# Replacements in a nanobody designed against ribosomal protein bS6

The target was the small ribosomal subunit protein bS6 from Bacillales.

Target sequence: MHKYELMYIVRPELDEEKLNANREKVQDVITQNEGETVELKHFGKRRLAYEINDNREGIYTVITFNGVEATVNELDRLIKLNDDVVRHMVINIDDKK

Starting nanobody, numbered sequentially rather than by an antibody scheme: EVQLVESGGGVVQPGGSLRLSCAASGFTIRTSIMSWVRQAPGKGPEWVSSIIGIAGYILYADSVKGRFTISRDNSKNTLYLQMNSLRPEDTALYYCAKESESSSEWYEYSSQGTLVTVSS

Modelled complex:
């Protein structure tokens, strides 16, 4: 069991319903694969209120979770199949302070 | 009480360097999305760079890639922006911000800003 952080970015034009559906799927994968979500932070509404010239790629979600290699492998598989996700990263943070 | 206090602005010649600092209190930057934003005279705000979460994932605007470096010292709860190879178009008020985690606002908190002037 290790602590991980997932960051993923979705297309900025996603509506709230689809954004929340993606977040639920990711959390379900964590719990179904020997993991547990510790904290979820999302910034979906930030994109809609963003009035500056921002060349970032979309709407961010950051999830801290505990899990095993199977948790990470299944998350990676799910996210790679999701056409709405532009970028993702999963990092082991056991040694980060 | 959340505070962000920035410093390090000034006047510098083209090609020069400056290092901005942003000291945070009332929350931890380690688990936050922290950003630098700038506003040039007569223009709207422009996102510059972010450092994200515990892993410290870093993003840059295309206009500053290769010249600016965002960093942080989590033990001092302080965000930094190293600005190299400065150009006149980098002239702006620079401020740091904590991005909102669940609201419709851009930034939950931001600093007052420090002026960077790049003049020949």
């Amino acid at each position: 069991m290790h602590k991980y952080e997932l960051m993923y970015i979705v297309r900025p034009e996603l509506d709230e319903e689809k954004l929340n559906a993606n977040r639920e799927k990711v959390q379900d994968v964590i719990t179904q694969n020997e993991g547990e979500t510790v904290e979820l932070k999302h910034f979906g509404k930030r994109r809609l209120a963003y009035e500056i010239n921002d060349n970032r790629e979309g709407i961010y979600t950051v999830i801290t979770f505990n899990g095993v290699e199977a948790t990470v492998n299944e998350l990676d598989r799910l996210i790679k199949l999701n056409d709405d996700v532009v970028r993702h990263m999963v990092i082991n943070i056991d040694d980060k302070k | 009480e959340v505070q962000l206090v920035e410093s390090g602005g000034g006047v510098v010649q083209p090609g020069g360097s400056l290092r901005l600092s942003c000291a945070a209190s009332g929350f931890t930057i380690r688990t936050s999305i922290m950003s630098w934003v700038r506003q040039a005279p007569g223009k709207g705000p422009e996102w510059v760079s972010s450092i994200i979460g515990i892993a410290g994932y870093i993003l840059y605007a295309d206009s500053v890639k290769g010249r600016f470096t965002i960093s942080r010292d989590n033990s001092k709860n302080t965000l930094y922006l190293q600005m190299n190879s400065l150009r006149p178009e980098d002239t702006a008020l620079y401020y740091c911000a904590k991005e909102s985690e669940s609201s419709s606002e851009w930034y939950e908190y931001s600093s007052q800003g420090t002026l960077v002037t790049v003049s020949s």

All structures and outcomes here were predicted by a model rather than measured, and real binding may differ.

## Variant 1: G53K

Binder G53 only grazed target E5. Replacing it with lysine gave a large predicted loss, and the starting design remained the baseline. The binder could no longer be placed reliably on the target. Lysine might have paired with E5, but was probably too long for the space or repelled by nearby target K41.

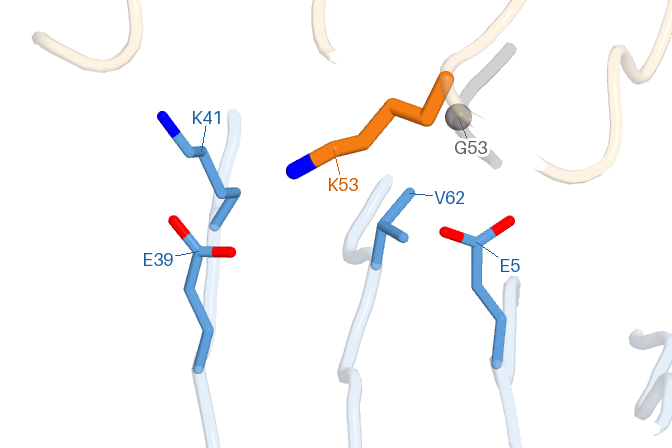
G53K beside target E5, E39, K41 and V62, with the old side chain in gray, the new one in orange and target residues in blue. Only one of the repeated predictions is pictured each time, with dashes for its possible hydrogen bonds; the discussion ignores those that don't recur across predictions.

## Variant 2: R30P

Binder R30 hydrogen-bonded to the backbone of target K96 and K97 and lay against K97. Proline was predicted to be harmless but no improvement, and was not kept. It made no lasting contact, and two contacts elsewhere disappeared, so the arginine's hold on the target's C-terminus seemed to matter little.

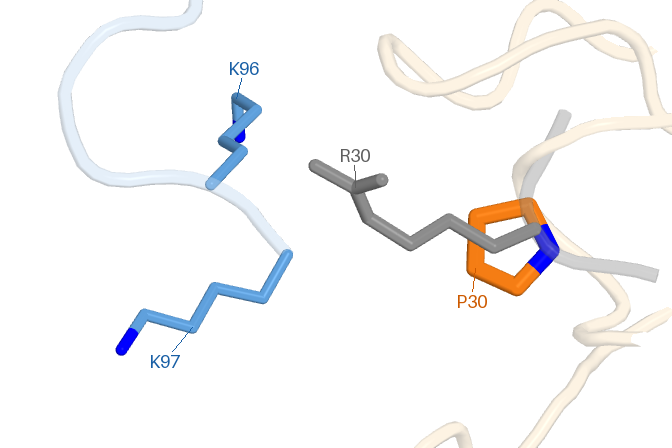
R30P with target K96 and K97.

## Variant 3: Y57F and S103D

Binder Y57 rested on target M7, R87 and M89 and hydrogen-bonded to R87, while binder S103 brushed target K45 and R46. Together, the replacements brought a predicted gain and became the baseline.

F57 gave up R87 and settled against target E5, L6, M7, M89 and I91. Losing the hydroxyl may have let the ring fit this largely hydrophobic strand surface better. D103 hydrogen-bonded to target H42, though it lay near the like charge of target E16. Neither replacement was tested alone, so the credit could not be divided.

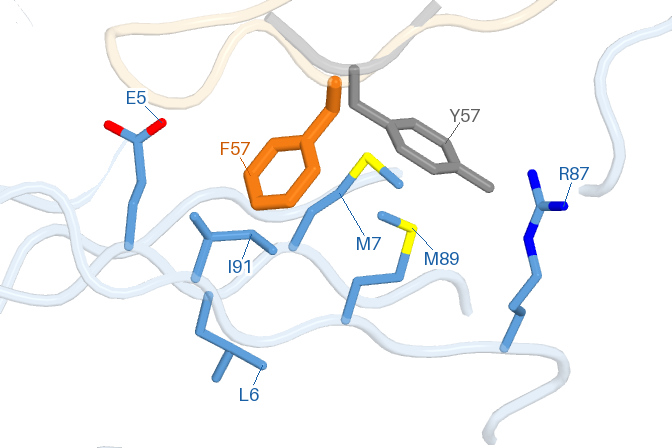
Y57F among target E5, L6, M7, R87, M89 and I91.

## Variant 4: A55Q

Binder A55 sat against target E5 and I91, with its backbone hydrogen-bonded to E5. Glutamine was expected to hurt badly and was discarded. No dependable binding arrangement emerged, suggesting that a space suited to a methyl group could not readily take a longer side chain.

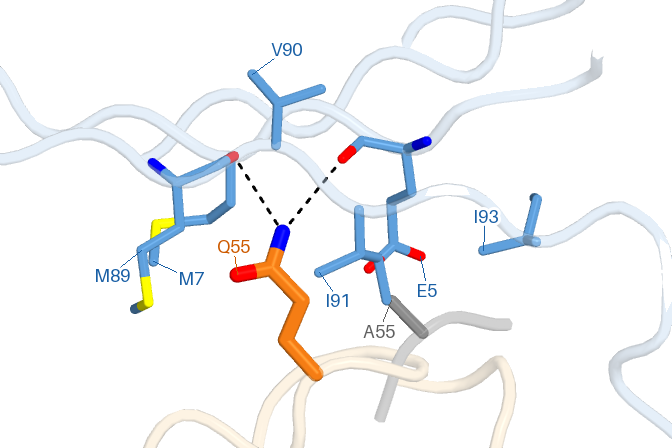
A55Q with target E5, M7, M89, V90, I91 and I93.

## Variant 5: A55D and D103E

Binder A55 contacted target E5 and I91, and binder D103 bonded to target H42. This pair was predicted to weaken binding greatly, so the baseline stood. The binder's position became uncertain. Aspartate was the likelier cause, since it put extra bulk and a negative charge beside E5, but this variant did not separate the two.

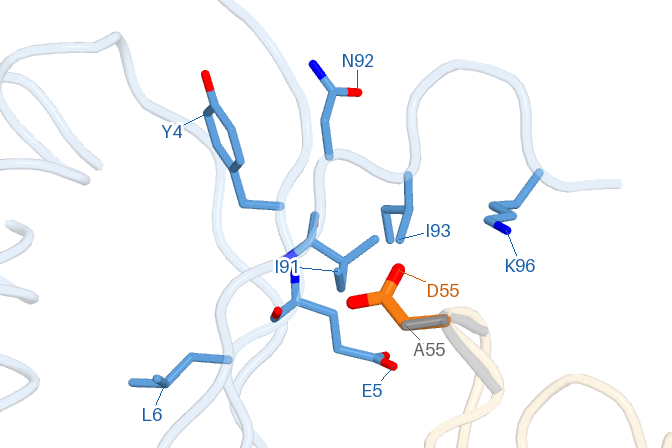
A55D laid onto the earlier design's pose, near target residues including E5, I91 and I93.

## Variant 6: R30Y

Tyrosine replaced binder R30, which reached the backbone of target K96 and K97. Predicted binding was essentially unchanged, and arginine stayed. Y30 still bonded to the K96 backbone and leaned on K97. As with proline, the result suggested that this position did not need a positive charge.

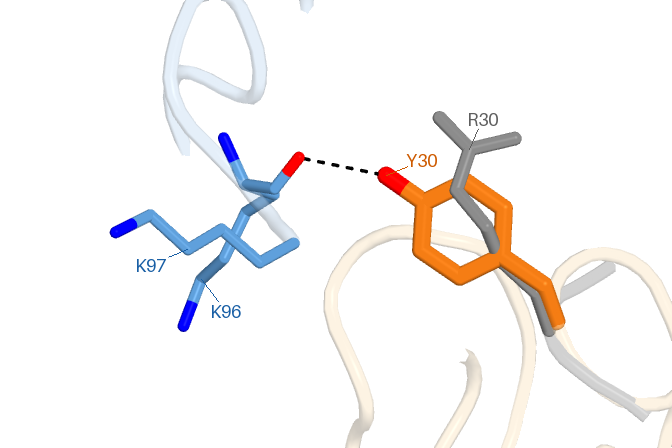
R30Y next to target K96 and K97.

## Variant 7: T31D and D103E

Binder T31 used its backbone to bond to target K41, while binder D103 bonded to target H42. The replacements were predicted to be neutral and were not carried forward. D31 kept the backbone bond, which needs no particular side chain, but formed no salt bridge with K41. E103 traded the H42 bond for contact with target K45, perhaps an even exchange, and remained near target E16.

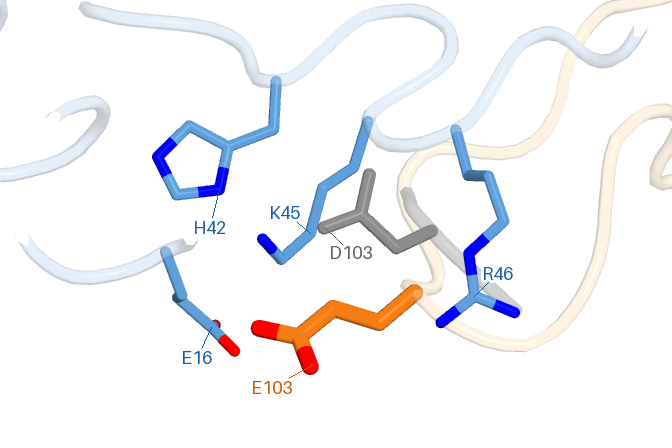
D103E with target E16, H42, K45 and R46.

## Variant 8: I33F

Binder I33 touched target F43. Phenylalanine there was expected to help, and it entered the baseline. The larger ring reached both F43 and Y60 of the target, and binder L59 gained contact with target R87. The added aromatic packing apparently outweighed losses elsewhere, including the salt bridge between binder E99 and target R56.

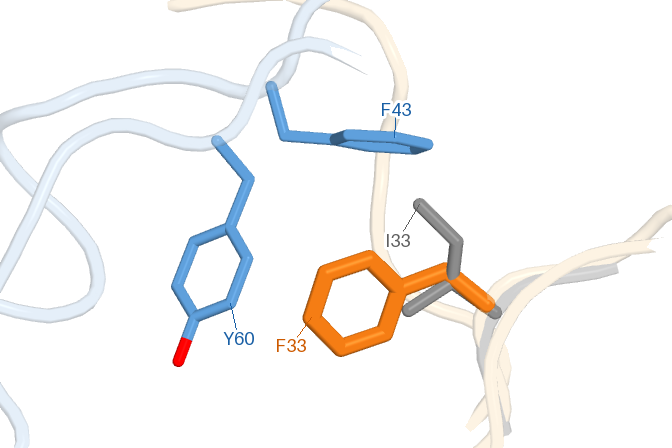
I33F beside target F43 and Y60.

## Variant 9: A55Q

With F33 in the binder, glutamine again replaced A55, which still lay against target E5 and I91. The result was a predicted loss, and alanine stayed. Q55 added hydrogen bonds to E5, but the binder shifted, and its F57 left target E5, L6 and I91 for R87. The new bonds probably could not repay the displacement of that ring.

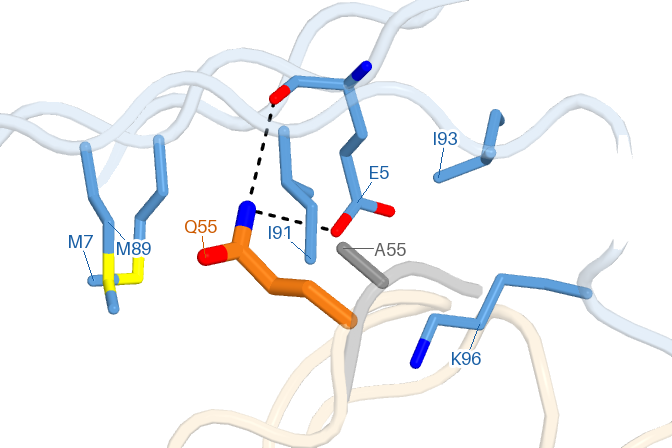
A55Q among target E5, M7, M89, I91, I93 and K96.

## Variant 10: G53N

Lacking a side chain, binder G53 scarcely reached target E5. Asparagine was predicted to strengthen binding and was carried forward. It hydrogen-bonded to target E5 and K41 and fitted against both, as well as target V62. A compact, neutral amide can donate a hydrogen bond to glutamate and accept one from lysine, which likely explained why it suited a gap that the longer, charged K53 had not.

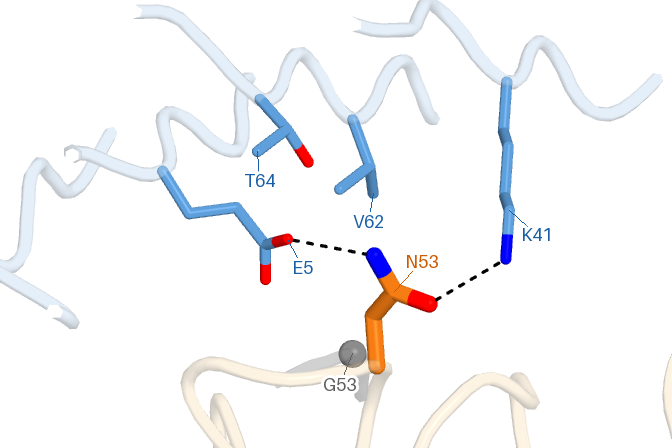
G53N with target E5, K41, V62 and T64.

## Variant 11: L59Y

Binder L59 nestled among target M7, Y60 and R87. Tyrosine was predicted to be very harmful, leaving the baseline unchanged. Y59 kept M7 and R87 but lost Y60. A long, flat ring may have fitted less well than branched leucine, although this modest change in contacts did not fully explain so large a loss.

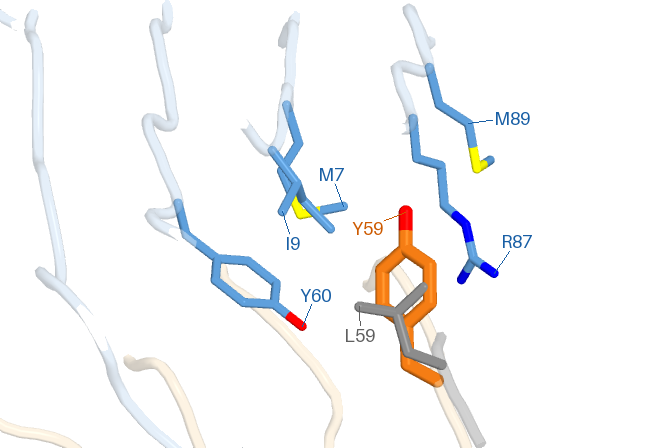
L59Y among target M7, I9, Y60, R87 and M89.

## Variant 12: A55Q

The binder now carried N53 when glutamine replaced A55, still in contact with target E5 and I91. A large predicted loss followed, and the replacement was dropped. Q55 bonded to the E5 backbone and reached target M89, but the binder moved and its F57 again came away from target E5, L6 and I91. Crowding remained the likely reason.

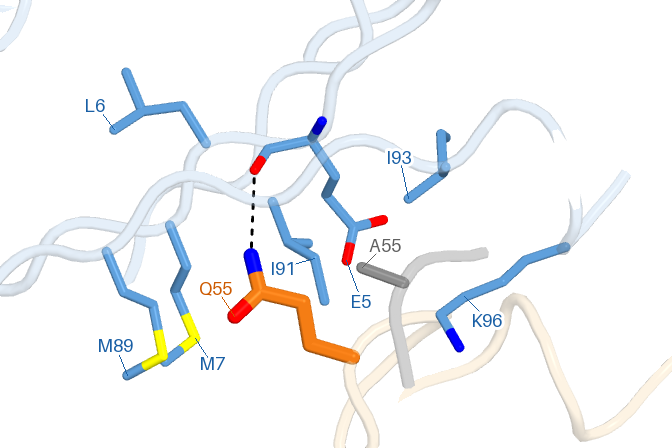
A55Q near target E5, L6, M7, M89, I91, I93 and K96.

## Variant 13: W106P and Y107I

Binder W106 lay on target R47 and L48, and binder Y107 also touched L48. Replacing both was expected to make little difference, and the baseline was retained. P106 only skimmed target R46, I107 found no consistent partner, and the binder shifted, shedding some packing against target Y60 and R87. Despite their size, the two aromatic residues appeared to contribute little.

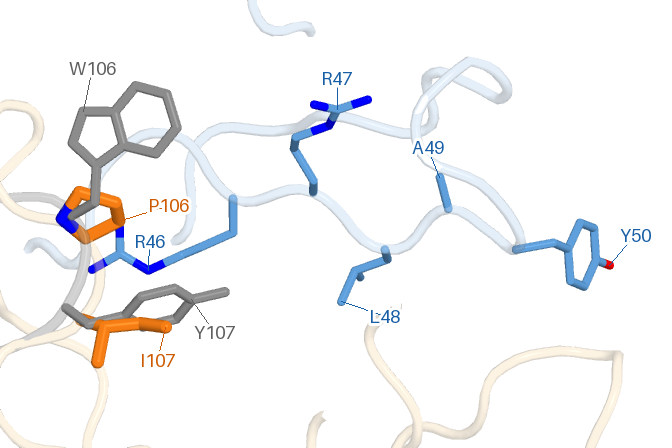
W106P and Y107I with target R46, R47, L48, A49 and Y50.

## Variant 14: A55N and L59Q

Binder A55 touched target E5 and I91, while binder L59 touched target M7, Y60 and R87. The two amides were predicted to weaken binding sharply and were not kept.

N55 added a hydrogen bond to target E5, and Q59 exchanged leucine's packing for one to target Y60. The binder shifted, separating its N53 bond from target K41 and its F57 from target E5 and L6. Crowding at 55, lost hydrophobic contact at 59, or both could have been responsible.

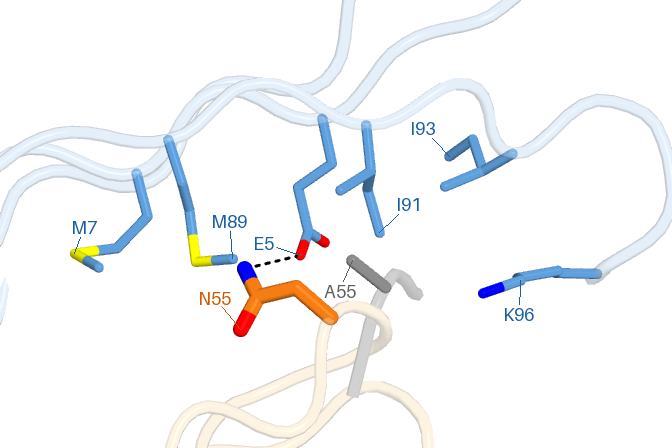
A55N with target E5, M7, M89, I91, I93 and K96.

## Variant 15: S100A and E101Q

Binder S100 made only glancing contact with target F43, and binder E101 rested on target K41 and F43. The pair was predicted to be helpful and became the baseline.

A100 and Q101 touched the same residues as before, but their neighbors gained contacts. Binder S102 met target H42 with a backbone-to-backbone hydrogen bond, and binder E99 bonded to target Y50. The replacements may have helped the loop settle along the target's strand, though neither could be credited alone.

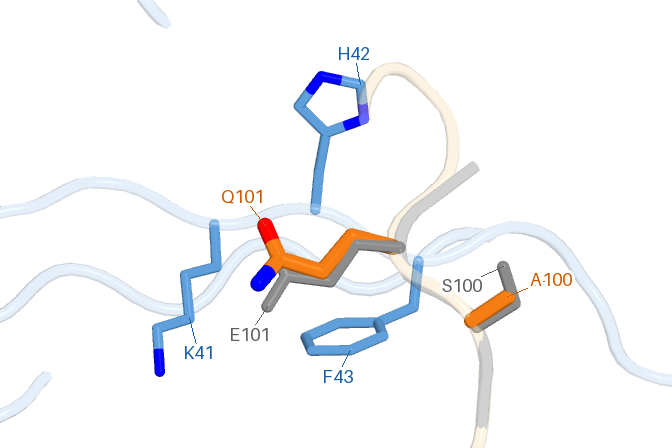
S100A and E101Q beside target K41, H42 and F43.

## Variant 16: N53G

Binder N53 bridged target E5 and K41 and touched target V62. Returning it to glycine was expected to hurt severely, so asparagine stayed. Both hydrogen bonds vanished, and binder V37, P45 and E99 lost interactions with target Y50. The asparagine therefore seemed to help position the wider interface as well as fill its own gap.

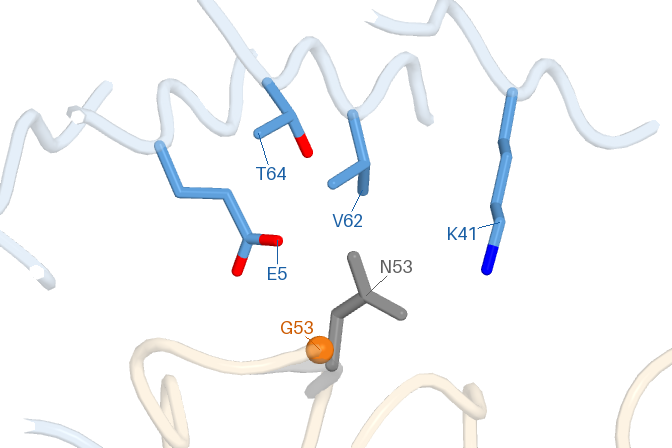
N53G with target E5, K41, V62 and T64.

## Variant 17: N53I and F57G

Binder N53 bonded to target E5 and K41, while binder F57 covered target E5, L6, M7, M89 and I91. Replacing both produced a large predicted loss, and the baseline held. The model found no convincing placement for the binder. Isoleucine's side chain cannot hydrogen-bond and glycine has none to bury, so either replacement might have been enough.

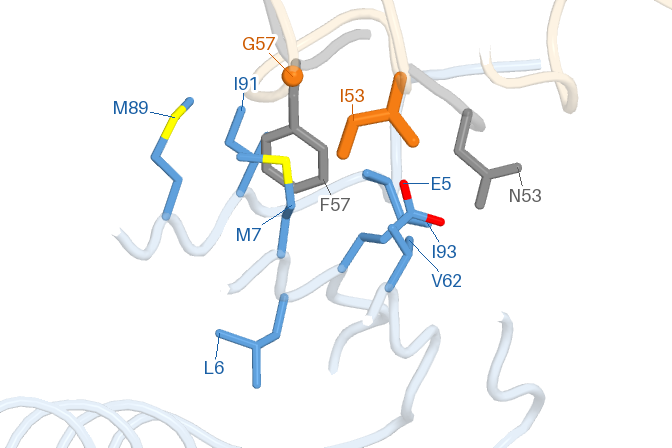
N53I and F57G laid onto the earlier design's pose, with target E5, L6, M7, V62, M89, I91 and I93.

## The final design and what the predictions favored

The best design was variant 15, which carried I33F, G53N, Y57F, S100A, E101Q and S103D and represented a large predicted gain over the start.

Final sequence: EVQLVESGGGVVQPGGSLRLSCAASGFTIRTSFMSWVRQAPGKGPEWVSSIINIAGFILYADSVKGRFTISRDNSKNTLYLQMNSLRPEDTALYYCAKEAQSDSEWYEYSSQGTLVTVSS

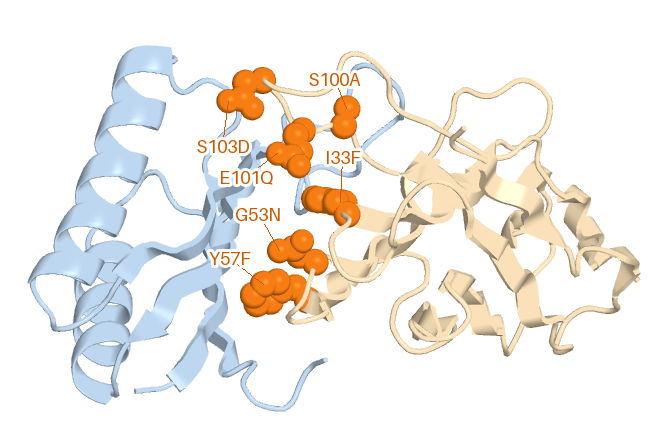
The whole final complex, with the target in pale blue, the binder in pale orange and the side chains that differ from the start as orange spheres.

The predictions favored a close fit against the target's strands. At binder position 53, this meant asparagine bridging target E5 and K41. At 55 it meant alanine, small enough to sit against target E5 and I91 while the backbone of binder residues 54 and 55 bonded to E5. Hydrophobic side chains surrounded this polar center: phenylalanine at 33 on target F43 and Y60, phenylalanine at 57 on target M7, M89 and I91, and leucine at 59 on target Y60 and R87.

Binder A100, Q101 and D103 were favored in the loop along target K41 to G44, although they, like F57, arrived in paired replacements. Binder positions 30, 31, 106 and 107 tolerated the replacements tried, and 103 also accepted glutamate.

The predictions argued against glycine or lysine at binder position 53, side chains larger than alanine at 55, and tyrosine at 59. Isoleucine at 53, glycine at 57 and glutamine at 59 were disfavored too, on the evidence of pairs only. Extra hydrogen bonds were not expected to help when making them displaced the neighboring hydrophobic packing.